Researcher: The most distinctive feature of this site is a phenylalanine on a helix crowded with arginines. The target is a periplasmic heavy metal sensor from Prevotella, and the binder is a nanobody. Both are numbered sequentially along the chains shown.

Target: MISKRCHIIRNMKYRRIVLAVCALLSFVQMTAQRRFDPDRFKAELHRFIKAEVRLNRQETARLFPIYDEMMAKQRPVFDRLRSLHKAKPASDREAREMIKKADGLEIQLRQVEQRYHQEMLKVIPGRKLLEVLEAERKFHRQTFRRMAEEGRAKK

Starting nanobody: QVQLVETGGGLVQAGGSLRLSCVASGGTSGIYFMGWFRQAPGKERDFVAGIFVRSGLAYYQDSVKGRFTISRDNAKNTVYLQMNSLKPEDTAVYYCKAEGPYGYGDADDPFVWGRGTLVTVSS

In silico complex, binder last:
């Protein structure tokens, strides 16, 4: 894309600067093309659940705010788990403490899930909640099978 | 970010078996679906098998059902692909893929790929 422009400059000092700029511009373009859009992902998930489960208008309006709140409550727990896995313990004692903390965070994720499932049961029938959970699994299976838009093998 | 490393590829005769391993590291607690894709020379990358990490529910492409088995060892953050009754058509680079939590990350893509491991099945 930019290689011809990079070759216009013949001064050796500026050649490195131009190459760095060309590389930077290519990197920015690539990262912009590959950025994950969490709002689009959430909208696709909502649309998929709505299509798979015959929720009426009122059930839809009541369910999804609760569902989204559950995801929002889980986010900081996932972030803390991610941070723990990036850390390197300085001792075996510290490693054992990290394991205990990670286990506690995993339990918290399940407790959040359990609490929000109970809230969802207040606004939709239990059979429909089971269908919502199946739809969620189908959505993940289908999105997992899609090739990323980053233009993998065909480029 | 999660990092995936595949091992276990190699050369094997038709009818033989191989076991691929995919080890996940770096923030693995949010992973809930993992699987394998393969890319034969000149072909697009195709889904092979996948598994929900917590439940163990597994899914397979039709062409490998009954021959391949995906399994998990959550204690080791590892997913295996046992490949039996291998055919020359199974020759490909096999890639591990993982999916993390949805609807959360600041722009973090929930999907991660490994670098791949080559499987060659000779006639």
């Amino acid at each position: 894309m930019i290689s011809k422009r990079c070759h216009i400059i013949r001064n050796m000092k500026y050649r490195r600067i131009v190459l760095a700029v060309c590389a930077l511009l290519s990197f920015v373009q690539m990262t912009a093309q590959r950025r994950f859009d969490p709002d689009r992902f959430k909208a696709e998930l909502h649309r998929f659940i709505k299509a798979e489960v015959r929720l009426n208008r009122q059930e839809t309006a009541r369910l999804f705010p609760i569902y989204d709140e559950m995801m929002a409550k889980q986010r900081p727990v996932f972030d803390r788990l991610r941070s723990l896995h990036k850390a390197k313990p300085a001792s075996d004692r510290e490693a054992r403490e990290m394991i205990k903390k990670a286990d506690g965070l995993e339990i918290q994720l399940r407790q959040v899930e359990q609490r929000y499932h109970q809230e969802m049961l207040k606004v939709i029938p239990g059979r429909k909640l089971l269908e919502v959970l199946e739809a969620e699994r189908k959505f993940h299976r289908q999105t997992f099978r899609r090739m990323a838009e980053e233009g993998r093998a065909k480029k | 970010q999660v990092q995936l490393v595949e091992t276990g590829g190699g050369l094997v005769q038709a009818g033989g078996s191989l076991r691929l391993s995919c080890v996940a590291s770096g923030g693995t607690s949010g992973i809930y679906f993992m699987g394998w894709f393969r890319q034969a020379p000149g072909k697009e990358r195709d889904f092979v098998a996948g598994i929900f990490v917590r439940s163990g529910l597994a899914y397979y492409q039709d062409s490998v059902k009954g021959r391949f088995t995906i399994s998990r060892d959550n204690a080791k953050n590892t997913v295996y692909l046992q490949m039996n009754s291998l055919k020359p058509e199974d020759t490909a680079v096999y890639y591990c893929k993982a999916e993390g939590p949805y609807g959360y990350g600041d722009a973090d893509d929930p999907f991660v790929w490994g670098r791949g491991t080559l499987v060659t099945v000779s006639s």

Modeller: That residue is Phe144, between Thr143 and Arg145. The structures and binding outcomes discussed here are all computed; none has been measured. In the starting model, Phe33, Phe37, Phe47, Lys97, Glu99 and Phe111 of the nanobody all touch Phe144. Around it, Tyr32 meets His140, Arg54 pairs with Glu106, and Tyr102 rests on Phe41 and Met71.

Researcher: Take Thr28Asn/Asp106Glu/Phe111Leu first, one replacement in CDR1 and two in CDR3. How does it fare?

Modeller: The variant is predicted to bind far more weakly, so the start remains the working design. Thr28 only grazes target His85, but Asp106 forms a salt bridge with Arg75, and Phe111 lies against Thr143 and Phe144. The new contacts can't be modelled reliably. Leu111 gives up an aromatic ring beside Phe144, which may contribute, though the three effects can't be separated.

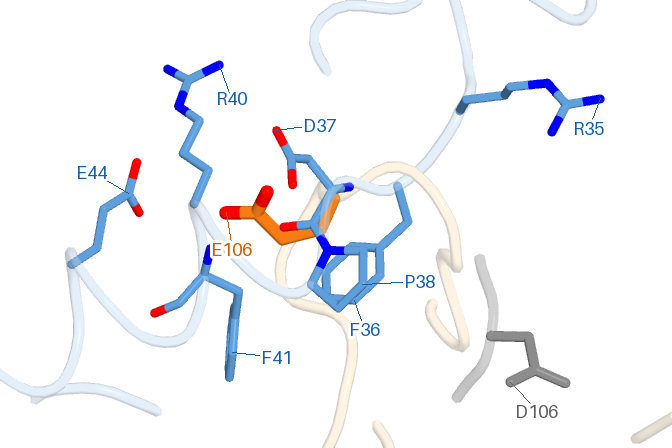
Asp106Glu on the earlier pose, with the old side chain gray, the new one orange and target residues including Phe36, Arg40 and Phe41 blue. In every panel, a dashed line is a polar contact in that particular model; a bond that most other predictions lack is treated as absent in the text.

Researcher: What about Gly26Met/Arg54Asn/Tyr104Phe, spread over all three CDRs?

Modeller: Predicted affinity is far lower, and the working design is unchanged. Gly26 has only slight contact with His85. Arg54 pairs with Glu106, despite having Arg110 close by, and Tyr104 touches Met71 and Arg75. No dependable pose shows what replaces these contacts. Asn54 has no charge to offer Glu106, a plausible part of the loss, but the blame can't be divided.

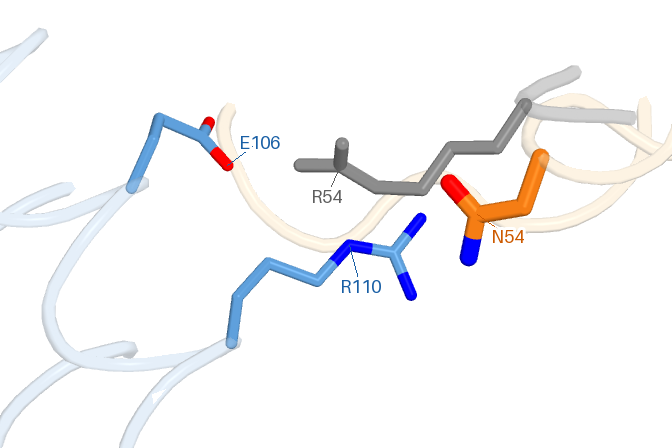
Arg54Asn on the earlier pose, near target Glu106 and Arg110.

Researcher: And Gly105Phe alone, in CDR3?

Modeller: This one is computed to be strongly unfavorable, and it is not kept. Gly105 sits near target Arg75 without making much contact. With a single replacement, the predicted loss belongs to this position. A large ring probably doesn't fit where there was no side chain, although the variant's own pose is too uncertain to confirm it.

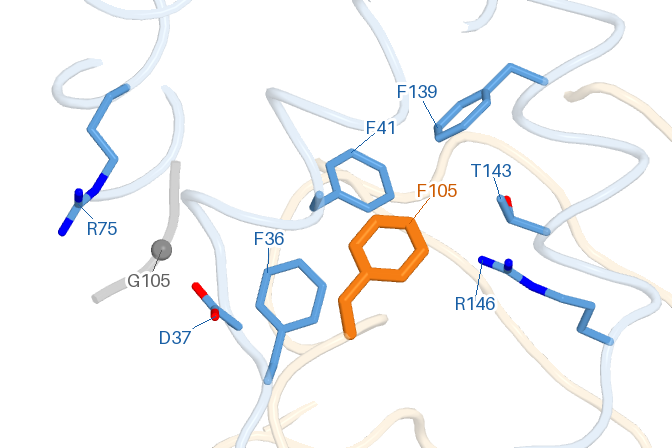
Gly105Phe on the earlier pose, near target Phe36, Phe41, Arg75 and Arg146.

Researcher: Glu99Tyr/Tyr102Phe changes two more CDR3 residues. Is that helpful?

Modeller: No, it is predicted to be harmful, and the start stays in place. Glu99 hydrogen-bonds to His140 and also touches Phe144, while Tyr102 covers Phe41 and Met71. Both new side chains are aromatic, so neither is an obvious mismatch. Without a trustworthy pose, the contacts don't explain the result.

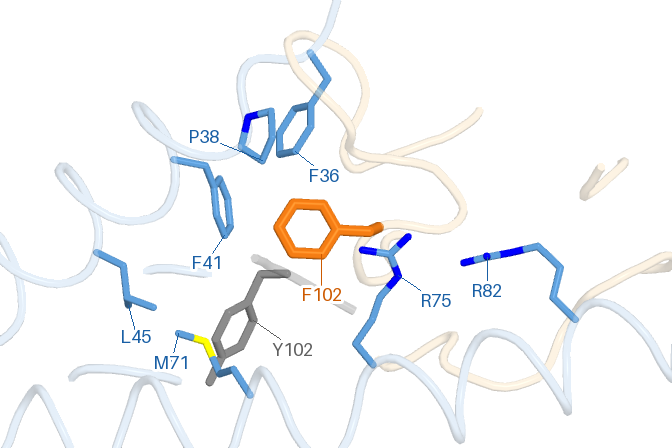
Tyr102Phe on the earlier pose, near target Phe36, Phe41, Met71 and Arg75.

Researcher: Next is Gly35Trp, at the end of CDR1.

Modeller: Predicted binding becomes far weaker, so Gly35 is retained. This glycine lies close to Phe144 but makes little contact with it. The likeliest reason is size: tryptophan is the bulkiest side chain, and it is placed where there was none. The model doesn't settle where it would go.

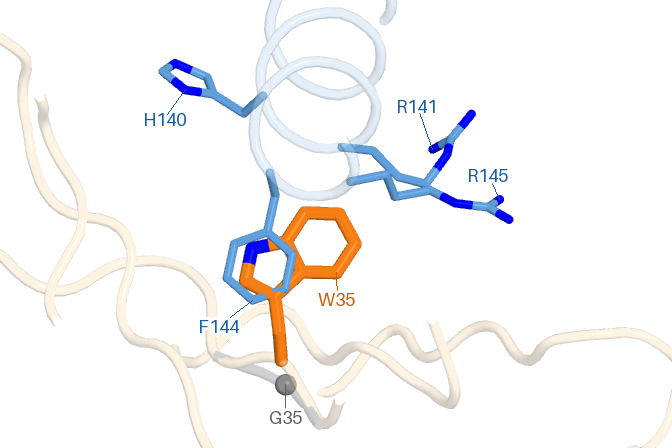
Gly35Trp on the earlier pose, near target His140, Arg141, Phe144 and Arg145.

Researcher: Does a tryptophan do better at the other end of the site, as Asp108Trp in CDR3?

Modeller: It is predicted to be deleterious, and Asp108 stays. The aspartate makes only light contact with Phe36 and Arg82. Tryptophan removes a negative charge near that arginine and adds bulk, and either could matter. Its resulting contacts remain unclear.

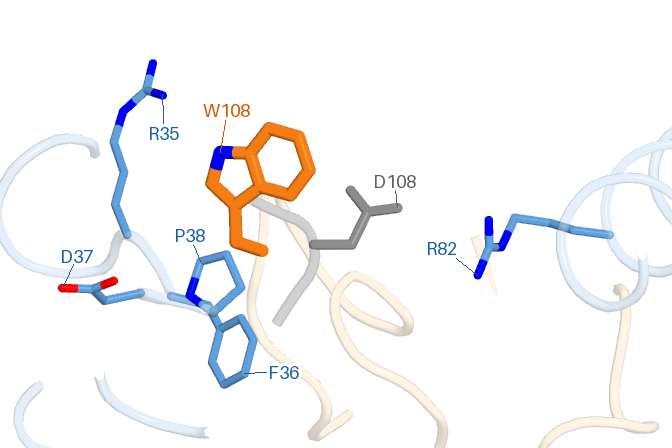
Asp108Trp on the earlier pose, near target Phe36, Pro38 and Arg82.

Researcher: Now Gly26Leu/Phe33Asp, both in CDR1. One adds a greasy side chain and the other removes one.

Modeller: The variant is predicted to bind more tightly, and both replacements carry forward. Leu26 now packs against Leu81, Arg82 and His85, where Gly26 offered almost nothing. Asp33 still touches Phe144, as Phe33 did. The pose shifts too: Arg54 pairs with Glu113 and Tyr59 reaches Phe144, while Ser29 loses its hydrogen bond to His85, and Glu99 and Phe111 leave Phe144. The new nonpolar contact at position 26 probably helps, but the pair was not split.

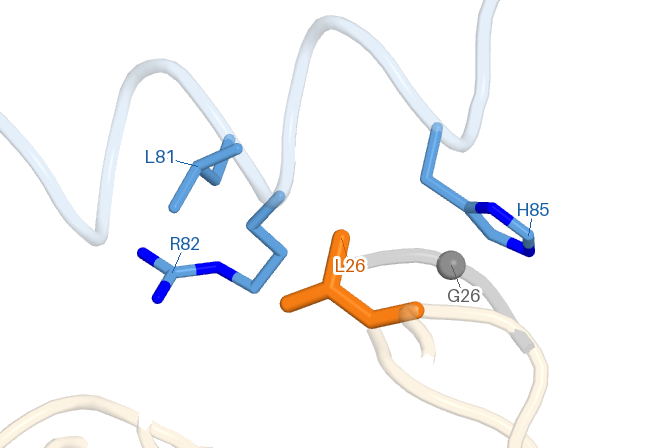
Gly26Leu, with the old binder laid onto the new pose, near target Leu81, Arg82 and His85.

Researcher: From there, how does Leu26Tyr/Gly30Arg/Gly50Thr do?

Modeller: Much worse: it is predicted to bind far more weakly, and Leu26 remains. Gly30 lies near Phe78 and Glu106, and Gly50 near Phe144, both with minimal contact. Two glycines gain side chains at once, so crowding is a reasonable suspicion. The modelled contacts are too unsure to say which replacement does the damage.

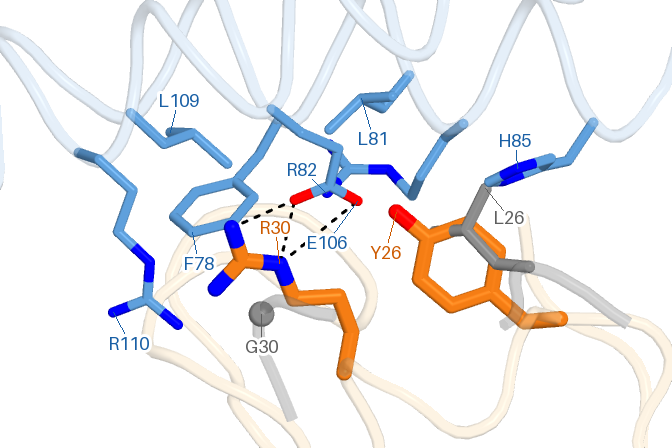
Leu26Tyr and Gly30Arg near target Phe78, Leu81, His85, Glu106 and Arg110.

Researcher: Leu26Gly/Asp33Gln/Phe111Gly returns position 26 to glycine and empties position 111. What follows?

Modeller: Predicted affinity is lower, so the working design holds. Gly26 loses Leu26's contacts, and Gly111 loses those Phe111 made with Phe41 and Thr143. Gln33 does gain a hydrogen bond to the backbone of His140 while still touching Phe144. In the shifted pose, Gly27 bonds to His85 through its backbone and Glu44 meets Arg152, but Ser29 leaves Glu106. The lost nonpolar contacts probably outweigh these gains.

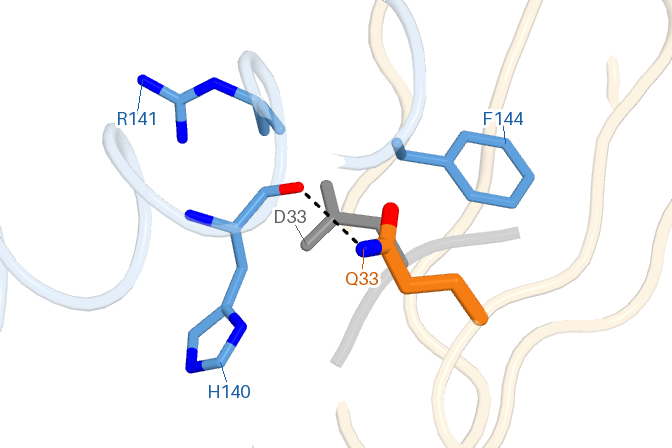
Asp33Gln near target His140, Arg141 and Phe144.

Researcher: And Ser29Asp/Arg54Tyr/Asp109Leu, one replacement in each CDR?

Modeller: That variant is computed to be very unfavorable, and none of it is kept. Ser29 rests against Glu106, Arg54 pairs with Glu113, and Asp109 touches Phe36. Asp29 would put a negative charge near Glu106, and Tyr54 would remove the positive one facing Glu113. Unfavorable charge is therefore a fair inference, but the pose is unresolved and the three were tried together.

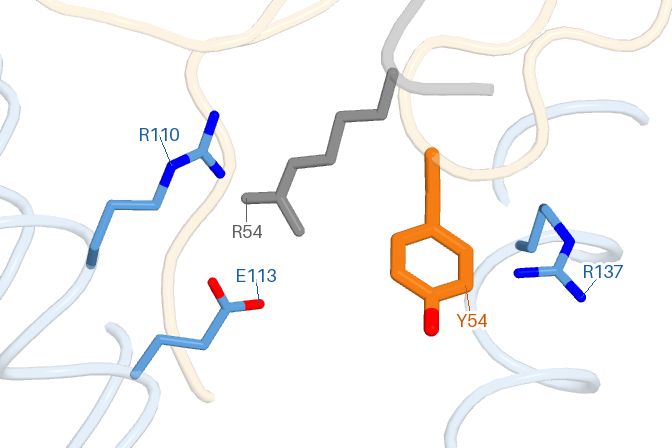
Arg54Tyr on the earlier pose, near target Arg110, Glu113 and Arg137.

Researcher: Glu99Tyr/Tyr102Phe returns, now joined by Pro110Ile. Does the company matter?

Modeller: It seems to. This time the variant is predicted to bind more tightly, and all three replacements carry forward. Tyr99 keeps the hydrogen bond to His140 and extends onto Thr143 and Phe144. Phe102 trades Phe36, Pro38 and Arg75 for Met71 and Phe78. Ile110 still touches Phe36 but not Phe41. The added aromatic contact at position 99 may help. Since Leu26, Asp33 and Ile110 are all new relative to the earlier test of the pair, what reversed its outcome can't be isolated.

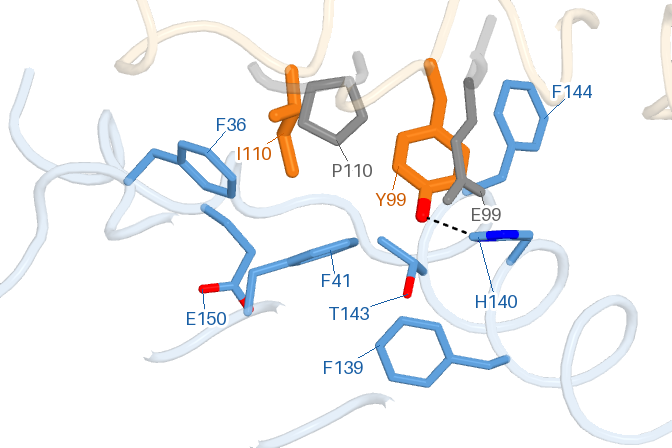
Glu99Tyr and Pro110Ile near target Phe36, Phe41, His140, Thr143 and Phe144.

Researcher: Try Phe52Leu/Ile110Asp, in CDR2 and CDR3.

Modeller: It is predicted to be severely harmful, and Phe52 and Ile110 stay. Phe52 lies across Arg137 and Arg141, and Ile110 against Phe36. A charged aspartate is a poor match for that phenylalanine, which may account for some of the drop. Leu52 also loses an aromatic ring beside two arginines, and no reliable pose separates the two.

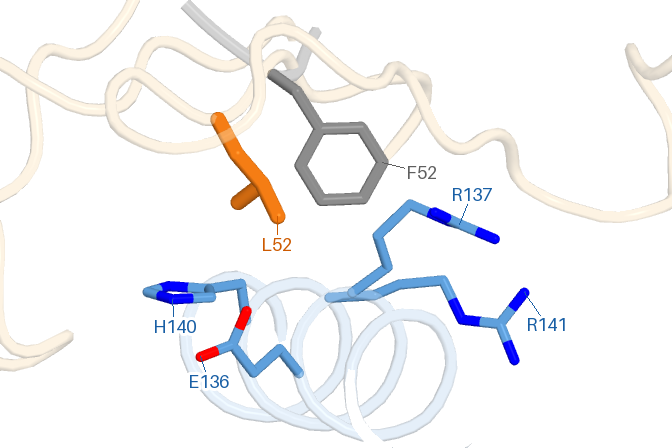
Phe52Leu near target Glu136, Arg137, His140 and Arg141.

Researcher: What does Phe111Trp do by itself?

Modeller: It is predicted to be beneficial, and Trp111 joins the working design. Phe111 had touched Thr143 and Glu149. Trp111 keeps Thr143, adds a hydrogen bond to its backbone and reaches Ala148. Elsewhere, Asp33 now forms a salt bridge with Arg137, while Phe52 loses Arg141. This gain belongs to one replacement, and tryptophan's ability to pack and hydrogen-bond at once is a likely reason.

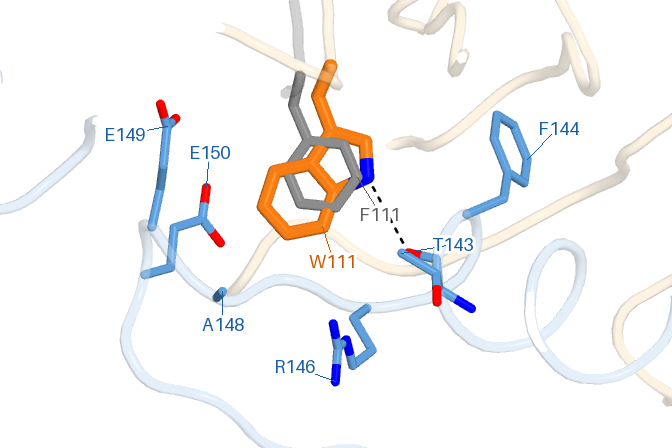
Phe111Trp near target Thr143, Phe144, Ala148 and Glu149.

Researcher: Tyr32Pro/Phe102Tyr is next, in CDR1 and CDR3.

Modeller: Predicted affinity falls sharply, and both original residues remain. Tyr32 stacks its bulk against His140. Phe102 sits among Met71, Gln74, Arg75 and Phe78, with its backbone bonded to Arg82. Proline has no aromatic ring for His140, a possible cause, but the shares are unknown and the new contacts unclear.

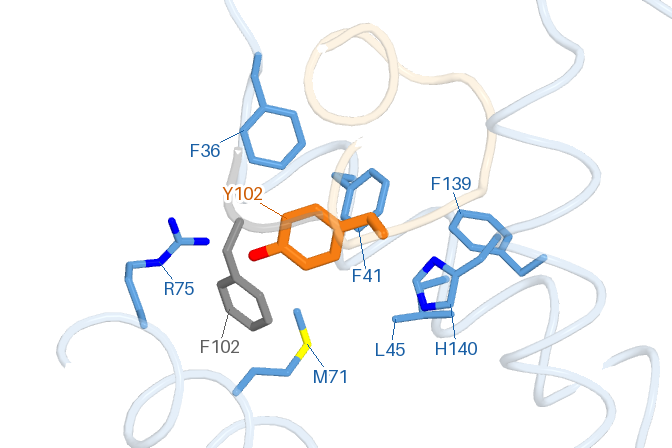
Phe102Tyr on the earlier pose, near target Phe41, Met71, Arg75 and His140.

Researcher: How about Lys97Trp/Asp108Val, both in CDR3?

Modeller: The pair is predicted to be highly deleterious, so it is dropped. Lys97 hydrogen-bonds to the backbones of Phe144 and Arg146 while lying along Phe144. Asp108 shares a backbone-to-backbone hydrogen bond with Phe36. Tryptophan lacks lysine's charged, flexible end and probably can't replace both of its bonds. Val108's part is unknown.

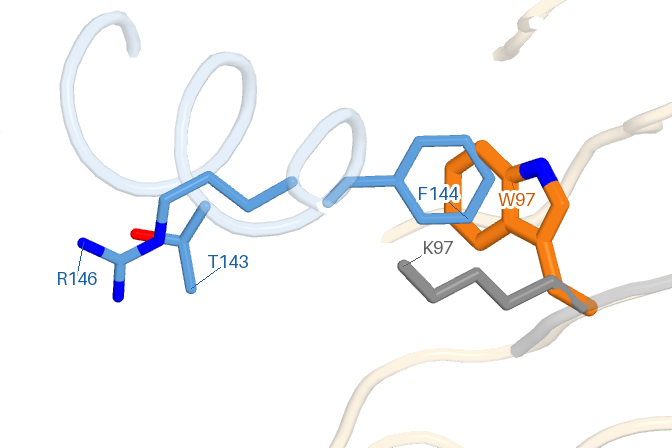
Lys97Trp on the earlier pose, near target Thr143, Phe144 and Arg146.

Researcher: And Pro101Leu/Phe102Arg/Asp106Gln?

Modeller: It is predicted to bind more weakly, and the working design stands. Leu101 swaps Phe41 and His140 for Phe78. Arg102 leaves its largely nonpolar surroundings for Phe36 and a salt bridge with Glu150. Gln106 comes near Phe36 and Arg82, where Asp106 had no lasting contact. The pose shifts, and Asp33 loses its salt bridge with Arg137. The new charge pair probably doesn't repay what is lost.

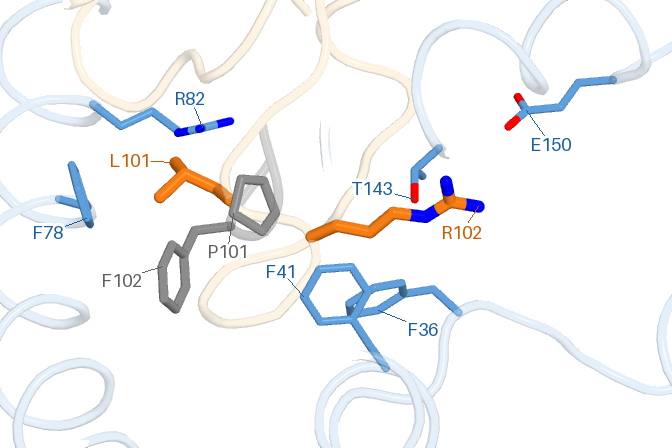
Phe102Arg and Pro101Leu, with the old binder laid onto the new pose, near target Phe36, Phe41, Phe78 and Glu150.

Researcher: So which design finishes best, and what does this target want?

Modeller: The best is the one carrying Gly26Leu/Phe33Asp/Glu99Tyr/Tyr102Phe/Pro110Ile/Phe111Trp, predicted to bind far more tightly than the start.

Final nanobody: QVQLVETGGGLVQAGGSLRLSCVASLGTSGIYDMGWFRQAPGKERDFVAGIFVRSGLAYYQDSVKGRFTISRDNAKNTVYLQMNSLKPEDTAVYYCKAYGPFGYGDADDIWVWGRGTLVTVSS

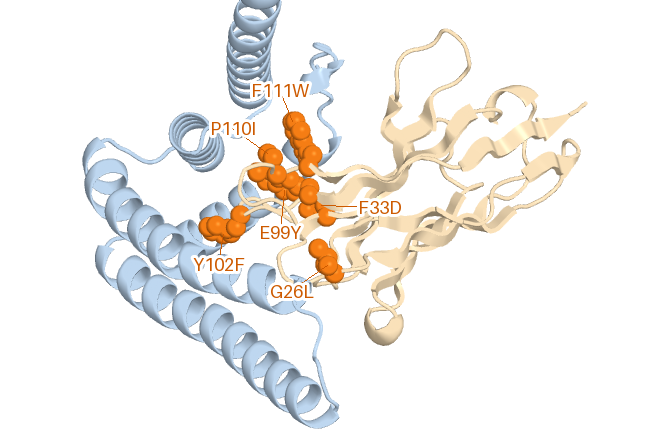
The whole final complex, with the target pale blue, the binder pale orange and the side chains that differ from the start as orange spheres.

Researcher: Which lessons hold across the variants?

Modeller: The clearest is at position 111, where the predictions favor a large aromatic: tryptophan helps alone, while leucine and glycine appear only in weaker combinations. Around Phe144 and His140, they favor Tyr99, Tyr32 and Lys97, though Tyr99 was helpful only in the later background. Near Met71 and Phe78, position 102 suits phenylalanine, with the same caveat. Ile110 gives Phe36 a nonpolar partner, and Leu26 does the same beside Leu81.

Charge needs matching. Arg54 faces Glu113, and Asp33 faces Arg137; variants that lose either charge are predicted to be weaker, always alongside other replacements. Avoid bulk at Gly35 and Gly105, where single replacements are strongly unfavorable, and keep Asp108 rather than tryptophan. The remaining advice rests on combined replacements, so treat it as the predictions' leaning, not a rule.